Changing an antibody Fv against the Tyr87/Tyr88 face of a bacterial ferredoxin

Tyr87 is the residue to find first on this target, because it sits beside Tyr88 on a helix and gives the surface two neighbouring aromatic rings. Close by are Lys83, the greasy residues Ile80, Cys82 and Ile84, and a loop running through Pro54 and Val55, with Arg33 on another loop. The target is a 4Fe-4S ferredoxin from Bacillota, one of a family of small iron-sulfur proteins that carry electrons. The binder is an antibody Fv. Its residues carry the prefix H: or L: for heavy or light chain, and residues without a prefix belong to the target. Numbering simply runs along each chain as shown, not by an antibody scheme. Every structure and every verdict on binding here is computed; nothing has been measured.

Target sequence: MVGHSELKDRSEATTSTADQDQRFSVERWATARGSWTLFPELCKGCGLCIERCPVDVIKWSPELGAYGTNRVTVKAEGCITCKICAYYCPDAAISVTVR

Starting binder: VH: DVQLQESGPSLVKPSQTLSLTCSVTGDDETSYGWSWIRKFPGNRLEYMGYVAYNGKTRYNPSLKSRISITRDTSKNQYYLDLNSVTTEDTATYYCANLLVDYWGQGTLVTVSA VL: DIVLTQSPATLSVTPGNSVSLSCRASQSVLELLHWYQQKSHESPRLLIKYADELDSGIPSRFSGSGSGTDFTLSINSVETEDFGMYFCQQLFDLPLTFGGGTKLEIK

The two are predicted to dock like this:
Amino acid sequence: MVGHSELKDRSEATTSTADQDQRFSVERWATARGSWTLFPELCKGCGLCIERCPVDVIKWSPELGAYGTNRVTVKAEGCITCKICAYYCPDAAISVTVR
Amino acid sequence: DVQLQESGPSLVKPSQTLSLTCSVTGDDETSYGWSWIRKFPGNRLEYMGYVAYNGKTRYNPSLKSRISITRDTSKNQYYLDLNSVTTEDTATYYCANLLVDYWGQGTLVTVSA
Amino acid sequence: DIVLTQSPATLSVTPGNSVSLSCRASQSVLELLHWYQQKSHESPRLLIKYADELDSGIPSRFSGSGSGTDFTLSINSVETEDFGMYFCQQLFDLPLTFGGGTKLEIK
Repeated sequence: MVGHSELKDRSEATTSTADQDQRFSVERWATARGSWTLFPELCKGCGLCIERCPVDVIKWSPELGAYGTNRVTVKAEGCITCKICAYYCPDAAISVTVR
Repeated sequence: DVQLQESGPSLVKPSQTLSLTCSVTGDDETSYGWSWIRKFPGNRLEYMGYVAYNGKTRYNPSLKSRISITRDTSKNQYYLDLNSVTTEDTATYYCANLLVDYWGQGTLVTVSA
Repeated sequence: DIVLTQSPATLSVTPGNSVSLSCRASQSVLELLHWYQQKSHESPRLLIKYADELDSGIPSRFSGSGSGTDFTLSINSVETEDFGMYFCQQLFDLPLTFGGGTKLEIK
């Protein structure tokens, strides 16, 4: 199974211009007001974002993360794009953009 | 273009339930849920809790045994019930959106015998 | 509960001068802190989101800074319409507590 919702877009992300040869996997979902993005290689499965989501749309993924631990996913259709999870993530694995 | 209007009694007797309504009008592209906040005499603000668009509620632990926040999405109305009030519940009550970006006008509720 | 201590309680300033208002949290709240303004007989108005993001329509003379436990709201060249109460609020954990406020008044 490729994604956890029909809105998921899997792509590679280029880091900074100084690091153009490095590529990280990116999982991006469209939300009503913007996007919710995960960098799965950075997610260490701490669960803080699940705990703090005010609308409970972040959950454990059925897929394991890069370290053999749990990783998170989102029900993007219910995400309110509040950025709280991005601020809470100690590993900067979540980016939230408001358009 | 969103307006929030609190309504309900301005005077409530001790031991009764304080019931307020927040009516939402206008074009709200962000109907994610609603919070209740109160301001006591002396300018102290207290966050009371919220109800989200999906029915999730979370309450201030100090109020958890007395508070209920509910909604009627067909009427675009959101309700605060606070049980067993005392004179210490006298305050101006505000509704606000979930993340408290904007606030209603506020309504003063006095609890007195 | 996370306690937010605002100082000073009252700040008297001549219009045209600049001021800084302090909000200190009893534990880290990361960047999850908002600033509000409340003038007499009005509802609070959001000024700053997430410590340093200016809300839409707020004049650029307002700015916010800080993270963790120490936060500052700065007003460059205070104008007469800026007088009133200022509150901080943390969004880190329930209850989403507010500070006790700083009254900004004309000197």

The first mutant carries H:L98V in CDR-H3 and L:F92L in CDR-L3. Predicted binding is far weaker, so the start remains the current lead. In the lead, H:Leu98 only grazes Val55 and Ile80, while L:Phe92 lies against Tyr88 and its backbone hydrogen-bonds to that residue. The mutant has no reliable predicted pose, so its new contacts can't be read. Both mutations are mild, greasy for greasy, and the contacts don't explain so large a drop.

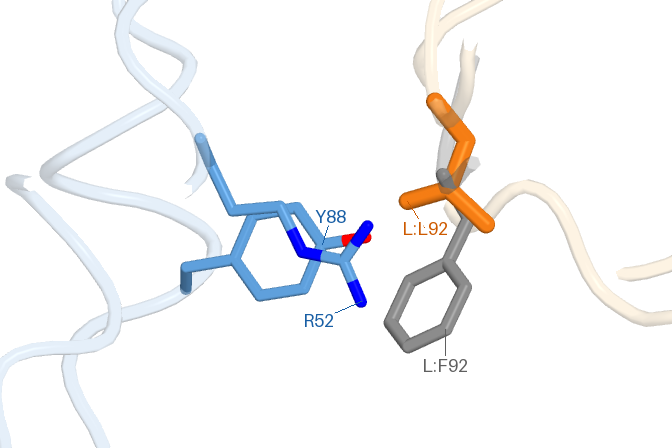
Close-up of L:F92L, with the old side chain in gray, the new one in orange and target residues Arg52 and Tyr88 in blue. Throughout, dashed lines are the polar contacts of just the one model drawn; the discussion ignores those that don't recur across predictions.

Next come H:R58Y in CDR-H2 and L:L30F in CDR-L1. Predicted binding is about the same, and the lead stays. H:Arg58 sits loosely near Glu51 and Arg52, and H:Tyr58 finds no lasting partner. L:Leu30 packs against Tyr88, whereas L:Phe30 packs against Tyr87. Elsewhere, L:Leu32 loses Tyr88, L:Tyr50 loses Tyr87, and the L:Phe92 backbone bond disappears. A plausible reading is that the new aromatic contact offsets those losses.

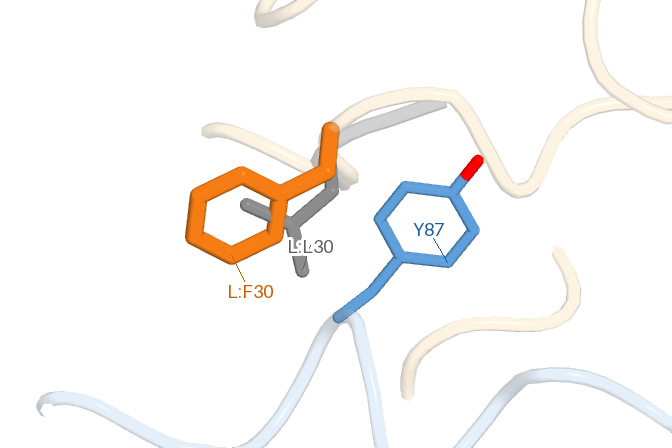
Close-up of L:L30F beside Tyr87, with the old binder laid onto the new pose.

H:L99G in CDR-H3 and L:L91R in CDR-L3 make the next mutant, which is predicted to impair binding severely. The lead doesn't change. H:Leu99 rests on Cys82, and L:Leu91 has no stable contact. No trustworthy pose emerges for the mutant. Glycine has no side chain to cover Cys82, which probably hurts, but the arginine arrives at the same time and can't be cleared.

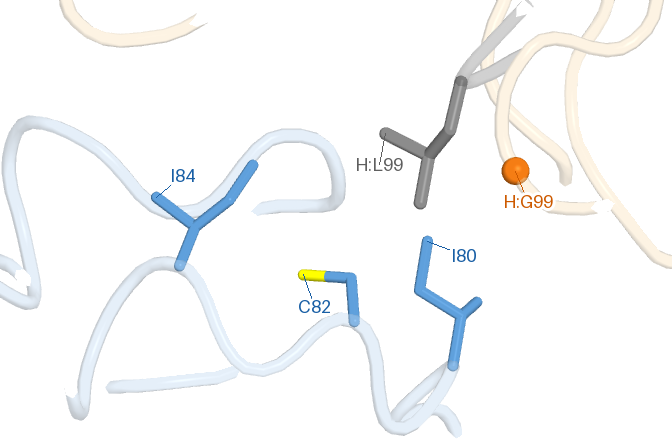
Close-up of H:L99G near Ile80, Cys82 and Ile84, with the mutant laid onto the earlier design's pose.

Now two light-chain mutations, L:L32F in CDR-L1 and L:Y50D in CDR-L2. Predicted binding is far weaker and the lead is kept. L:Leu32 packs among Ile84, Tyr87 and Tyr88. L:Tyr50 covers Lys83 and Tyr87, and its side chain hydrogen-bonds to the backbone of Cys82. The model can't place the mutant with confidence. Aspartate could attract Lys83, but it lacks the tyrosine's broad ring, and that may be the larger loss.

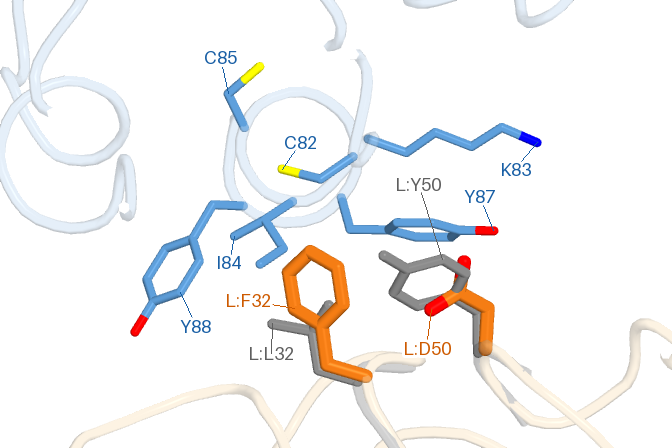
Close-up of L:L32F and L:Y50D near Cys82, Lys83, Ile84, Cys85, Tyr87 and Tyr88, with the mutant laid onto the earlier design's pose.

H:Y53L joins H:R58Y, both in CDR-H2. This mutant also falls far behind in predicted binding, leaving the current lead in place. H:Tyr53 packs on Val55, Gly78 and Ile80, and its side chain hydrogen-bonds to the backbone of Gly78. Leucine can't make that bond, but again there is no dependable pose to compare. H:R58Y was already part of a mutant with no predicted change, so H:Y53L is the likelier problem, though this pair doesn't prove it.

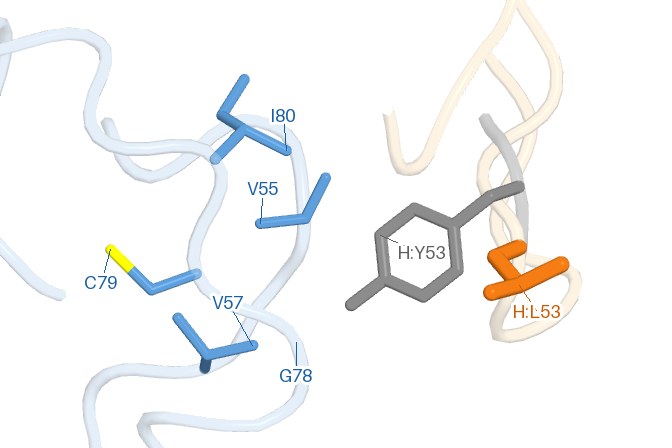
Close-up of H:Y53L near Val55, Val57, Gly78, Cys79 and Ile80.

L:Y50T is combined with L:F92L. Predicted binding is far weaker, and the lead stands. The old residues are the ones described above: L:Tyr50 over Lys83 and Tyr87, L:Phe92 against Tyr88. The mutant's pose is too uncertain to interpret. Threonine keeps a hydroxyl but is much smaller than tyrosine, so it probably can't cover the same surface. L:F92L may contribute too.

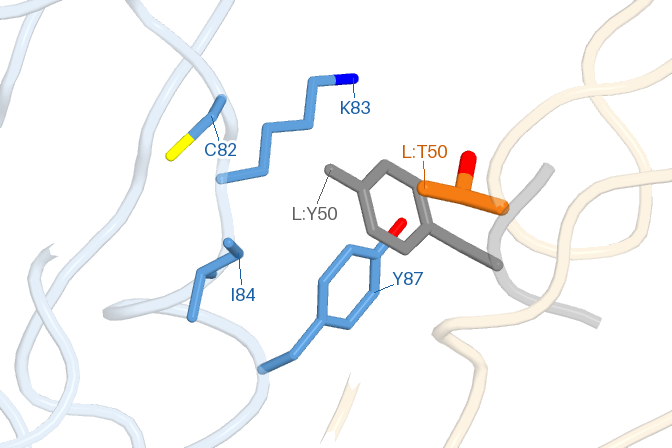
Close-up of L:Y50T near Cys82, Lys83, Ile84 and Tyr87.

H:Y32D in CDR-H1 is paired with H:Y53N. Predicted binding is essentially unchanged, so the lead is retained. H:Tyr32 packs on Arg33 and Ile80; H:Asp32 keeps Ile80 and forms a salt bridge with Arg33. H:Asn53 holds no steady contact, and the L:Phe92 backbone bond to Tyr88 is lost. The new pairing of opposite charges may pay for what goes missing.

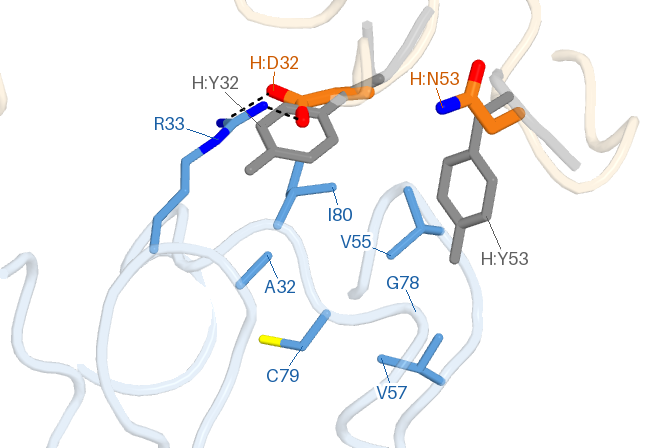
Close-up of H:Y32D and H:Y53N near Ala32, Arg33, Val55, Val57, Gly78, Cys79 and Ile80.

L:L30F returns, this time with L:E53M in CDR-L2. Predicted binding is stronger, and this mutant becomes the current lead. L:Phe30 again packs on Tyr87. L:Glu53 had a salt bridge with Lys83 and a hydrogen bond to Tyr87, while L:Met53 merely brushes Val98 and Arg99. L:Glu31 picks up both lost interactions, and H:Asp101 gains a salt bridge with Arg33. In exchange, L:Leu32 leaves Ile84 and Tyr88, and L:Tyr50 drops its bond to Cys82. The likely reason is that Lys83 still has an acidic partner while the loop gains an aromatic one. The two mutations aren't separated.

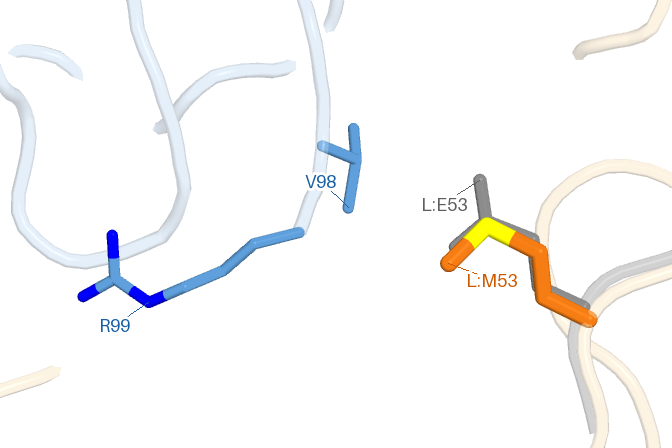
Close-up of L:E53M near Val98 and Arg99, with the old binder laid onto the new pose.

From the new lead, H:Y32F and L:F30M are tried together. They are predicted to impair binding, so the lead holds. H:Tyr32 now hydrogen-bonds through its side chain to the backbone of Glu77 and packs on Gly78 and Ile80. Phenylalanine has no hydroxyl for that bond, and packs on Arg33 and Ile80 instead. L:Met30 shifts to Tyr88, and L:Glu31 loses both Lys83 and Tyr87. L:Tyr50 regains its bond to the backbone of Cys82. The lost polar contacts plausibly outweigh that gain.

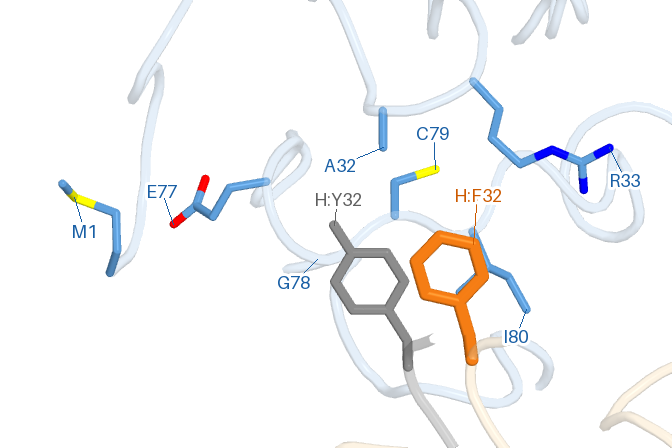
Close-up of H:Y32F near Met1, Ala32, Arg33, Glu77, Gly78, Cys79 and Ile80.

H:Y50V in CDR-H2 and L:L32P follow. Predicted binding is far weaker; the lead is unchanged. H:Tyr50 packs on Pro54 and its side chain hydrogen-bonds to that residue's backbone. L:Leu32 packs on Lys83 and Tyr87. The prediction finds no convincing pose for the mutant. Valine's side chain can't hydrogen-bond, which may matter, but the proline is an equally open suspect.

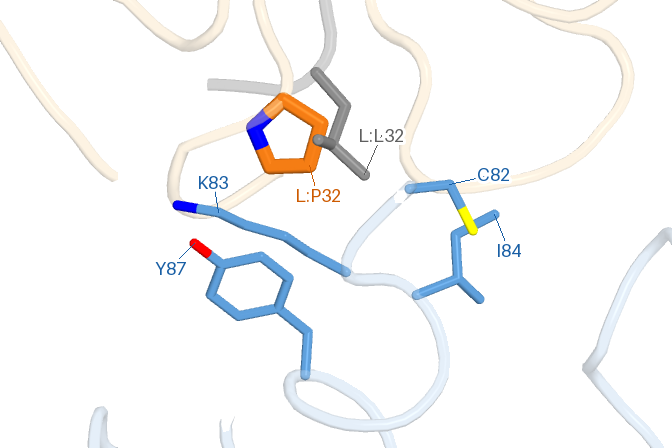
Close-up of L:L32P near Cys82, Lys83, Ile84 and Tyr87.

H:Y53I is introduced alongside L:E31D. Predicted binding is stronger again, and this mutant takes over as the lead. L:Asp31 keeps everything L:Glu31 had: the salt bridge with Lys83, plus the hydrogen bond to and packing on Tyr87. H:Tyr53 packed on Val55 and Gly78, yet H:Ile53 has no lasting contact. L:Tyr50 gains packing on Lys83, while L:Asp93 loses Arg52 and Tyr88. The retained negative charge explains why L:E31D is tolerated, but the contacts don't clearly explain the improvement.

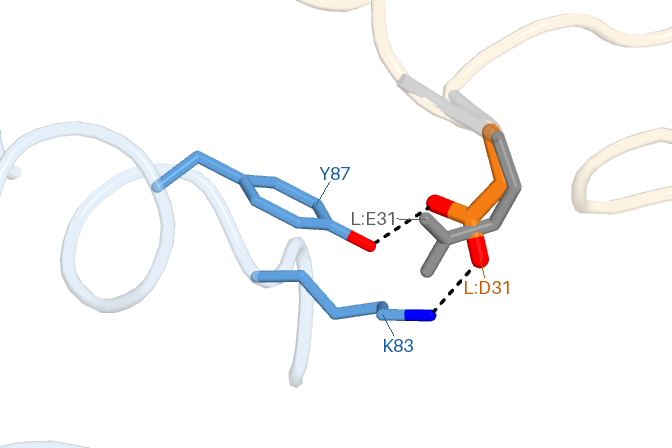
Close-up of L:E31D near Lys83 and Tyr87.

Both chains have a tyrosine at position 50, and the next mutant changes both: H:Y50I and L:Y50S. Predicted binding is far weaker, and the lead survives. H:Ile50 still packs on Pro54 but loses the hydrogen bond to its backbone. L:Tyr50, which now bonds to the backbone of Thr81 and packs on Lys83 and Val98, gives way to a serine with no steady contact. L:Met53 also leaves Val98. H:Arg58 replaces H:Lys56 in a bond to the backbone of Cys53, and L:Asp93 regains Arg52, without rescuing the result. Serine is probably too small to reach what tyrosine covers.

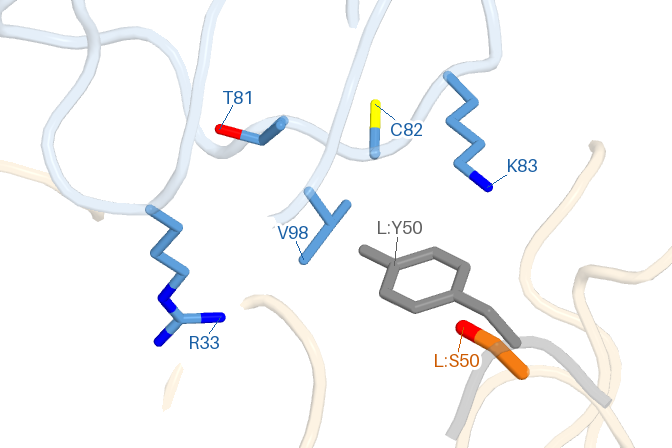
Close-up of L:Y50S near Arg33, Thr81, Cys82, Lys83 and Val98.

L:F30T and L:F92V come as a pair. Predicted binding barely moves, so the lead stays. L:Thr30 still packs on Tyr87. L:Val92 touches Tyr87 and Tyr88, and its backbone bonds to Tyr88. L:Ser28 gains a backbone bond to Tyr87 and L:Asp93 a salt bridge with Arg52, while L:Asp31 loses its bond to Tyr87. The smaller side chains seem able to keep the two tyrosines covered.

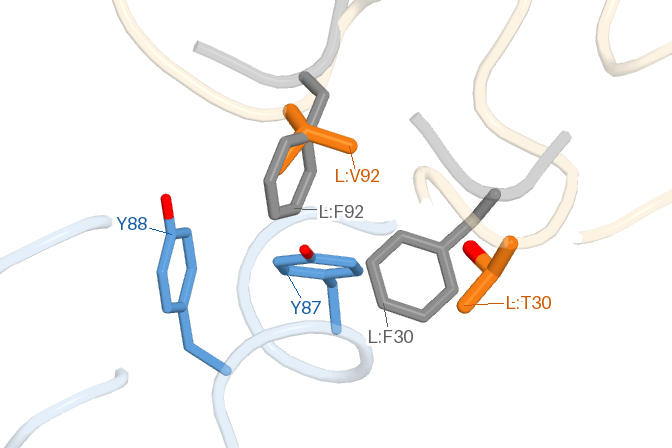
Close-up of L:F92V and L:F30T near Tyr87 and Tyr88.

H:D101E in CDR-H3 is tested with L:L32M. Predicted binding is weaker, and the lead isn't replaced. H:Glu101 preserves the salt bridge with Arg33. L:Met32 keeps Lys83 and Tyr87 and adds Ile84, and L:Asp93 gains a hydrogen bond to Tyr88. Nothing in these contacts accounts for the decline.

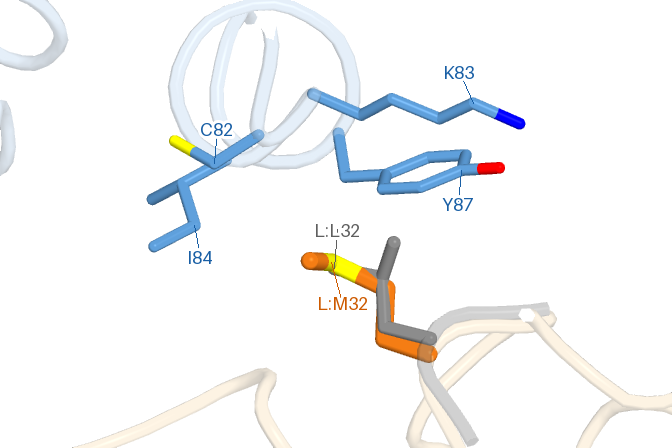
Close-up of L:L32M near Cys82, Lys83, Ile84 and Tyr87.

H:A52I in CDR-H2 goes in with L:L91F. The pair is predicted to improve binding and becomes the current lead. H:Ala52 was only marginally in touch with Pro54 and Val55; H:Ile52 packs on Val55. L:Leu91 skimmed Ile84; L:Phe91 packs on Cys82. H:Asn54 and H:Lys56 lose their hydrogen bonds to the backbones of Val55 and Cys53, and H:Lys56 also leaves Asp56. Larger greasy side chains against greasy neighbours are the likely benefit, with the credit shared.

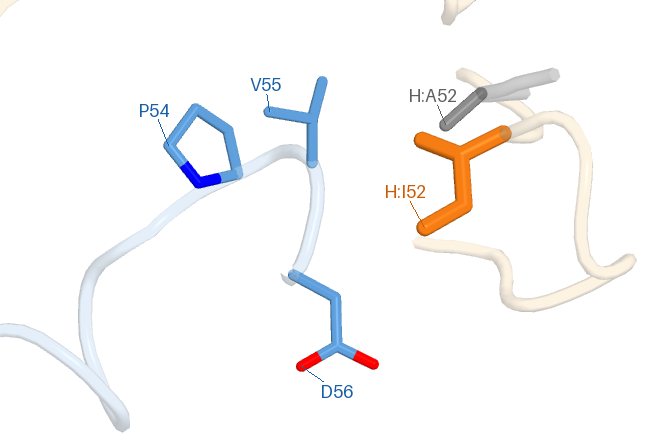
Close-up of H:A52I near Pro54, Val55 and Asp56.

H:Y32D is tried again, now with L:F92L. Predicted binding is about level with the lead, which stays. H:Tyr32 packs on Glu77 and Gly78, and H:Asp32 on Val55 and Gly78. L:Leu92 still packs on Tyr88, and L:Asp31 adds packing on Tyr87. Leucine is apparently greasy enough to cover Tyr88 here.

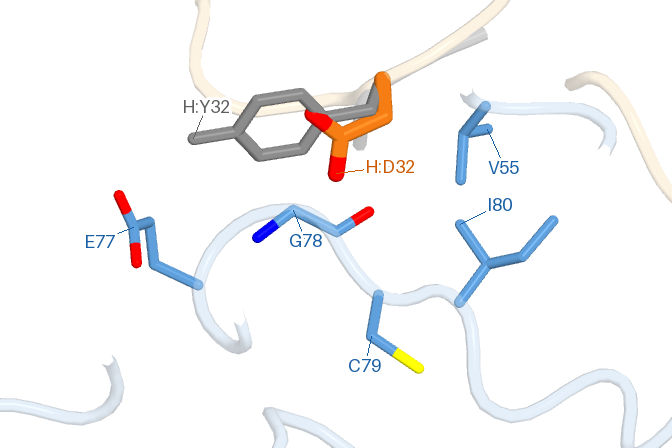
Close-up of H:Y32D near Val55, Glu77, Gly78, Cys79 and Ile80.

L:F91Y and L:D93T alter CDR-L3 together. Predicted binding is weaker, and the lead remains. L:Phe91 packs on Cys82, but L:Tyr91 makes only glancing contact with Cys82 and Ile84. L:Thr93 gains a hydrogen bond to Tyr88. H:Glu29 gains Ala32 and a salt bridge with Arg33, while H:Thr30 loses Ala32 and H:Tyr32 loses Glu77. The added hydroxyl may suit this greasy spot poorly.

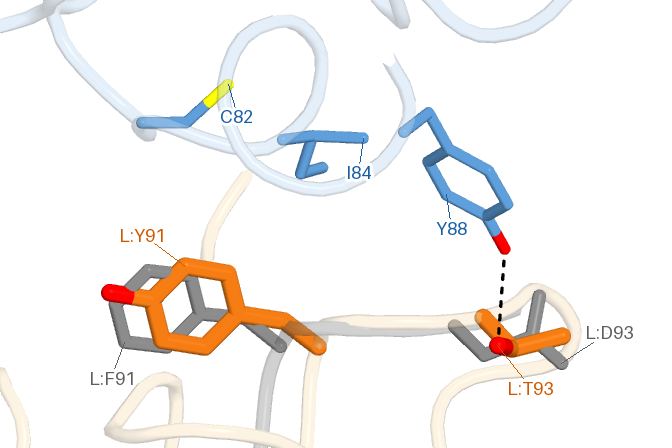
Close-up of L:F91Y and L:D93T near Cys82, Ile84 and Tyr88.

H:L99F is combined with L:F30Y. This mutant is predicted to bind more weakly, so the lead is kept. H:Leu99 packs on Ile80 and Cys82; H:Phe99 also reaches Pro54 and Ile84. L:Tyr30 still packs on Tyr87, and H:Leu98 gains Ile80. Broader contact doesn't bring a better prediction, and the contacts don't say why.

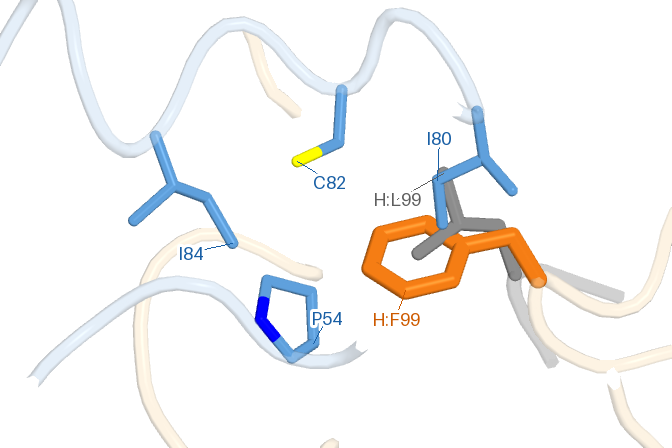
Close-up of H:L99F near Pro54, Ile80, Cys82 and Ile84.

The overall best is therefore the mutant that added H:A52I and L:L91F to L:L30F, L:E53M, H:Y53I and L:E31D. Its predicted binding is far stronger than the start's.

Final binder: VH: DVQLQESGPSLVKPSQTLSLTCSVTGDDETSYGWSWIRKFPGNRLEYMGYVIINGKTRYNPSLKSRISITRDTSKNQYYLDLNSVTTEDTATYYCANLLVDYWGQGTLVTVSA VL: DIVLTQSPATLSVTPGNSVSLSCRASQSVFDLLHWYQQKSHESPRLLIKYADMLDSGIPSRFSGSGSGTDFTLSINSVETEDFGMYFCQQFFDLPLTFGGGTKLEIK

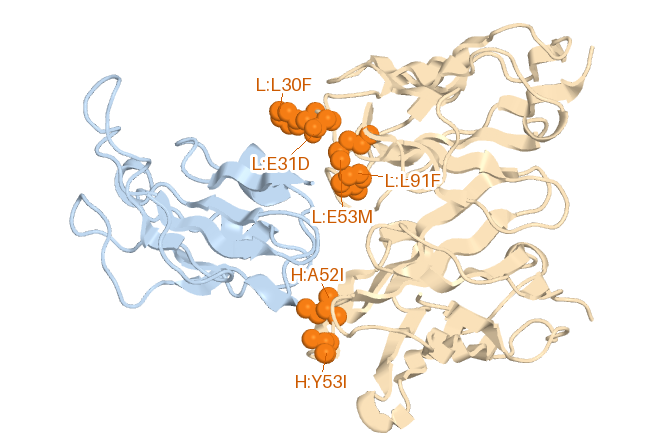
The whole final complex, with the target in pale blue, the binder in pale orange and the side chains that differ from the start as orange spheres.

What does this target want? The predictions favor a tyrosine at L:50, covering Lys83 and Val98 and bonding to the backbone of Thr81. Aspartate, threonine and serine there all belong to mutants that fall far behind, though never alone. H:Tyr50 on Pro54 looks similar, since valine and isoleucine both appear in failing pairs. Keep leucine at H:99, against Ile80 and Cys82, and at L:32, against Lys83, Ile84 and Tyr87; no replacement at either position comes with a gain.

Put an acid at L:31 for Lys83, with aspartate in the best design, and keep H:Asp101 for Arg33. Greasy side chains suit H:52 on Val55 and L:91 on Cys82, where arginine and tyrosine both arrive in weaker mutants. Phenylalanine at L:30 faces Tyr87 well, though threonine is tolerated in one pair. L:92 needs something greasy for Tyr88, but its leucine results depend on the accompanying changes. H:32 accepts tyrosine or aspartate, and H:53 seems to matter less for its contacts than it first appears. Above all, avoid shrinking the two tyrosines at position 50, and don't assume that more contact means better predicted binding.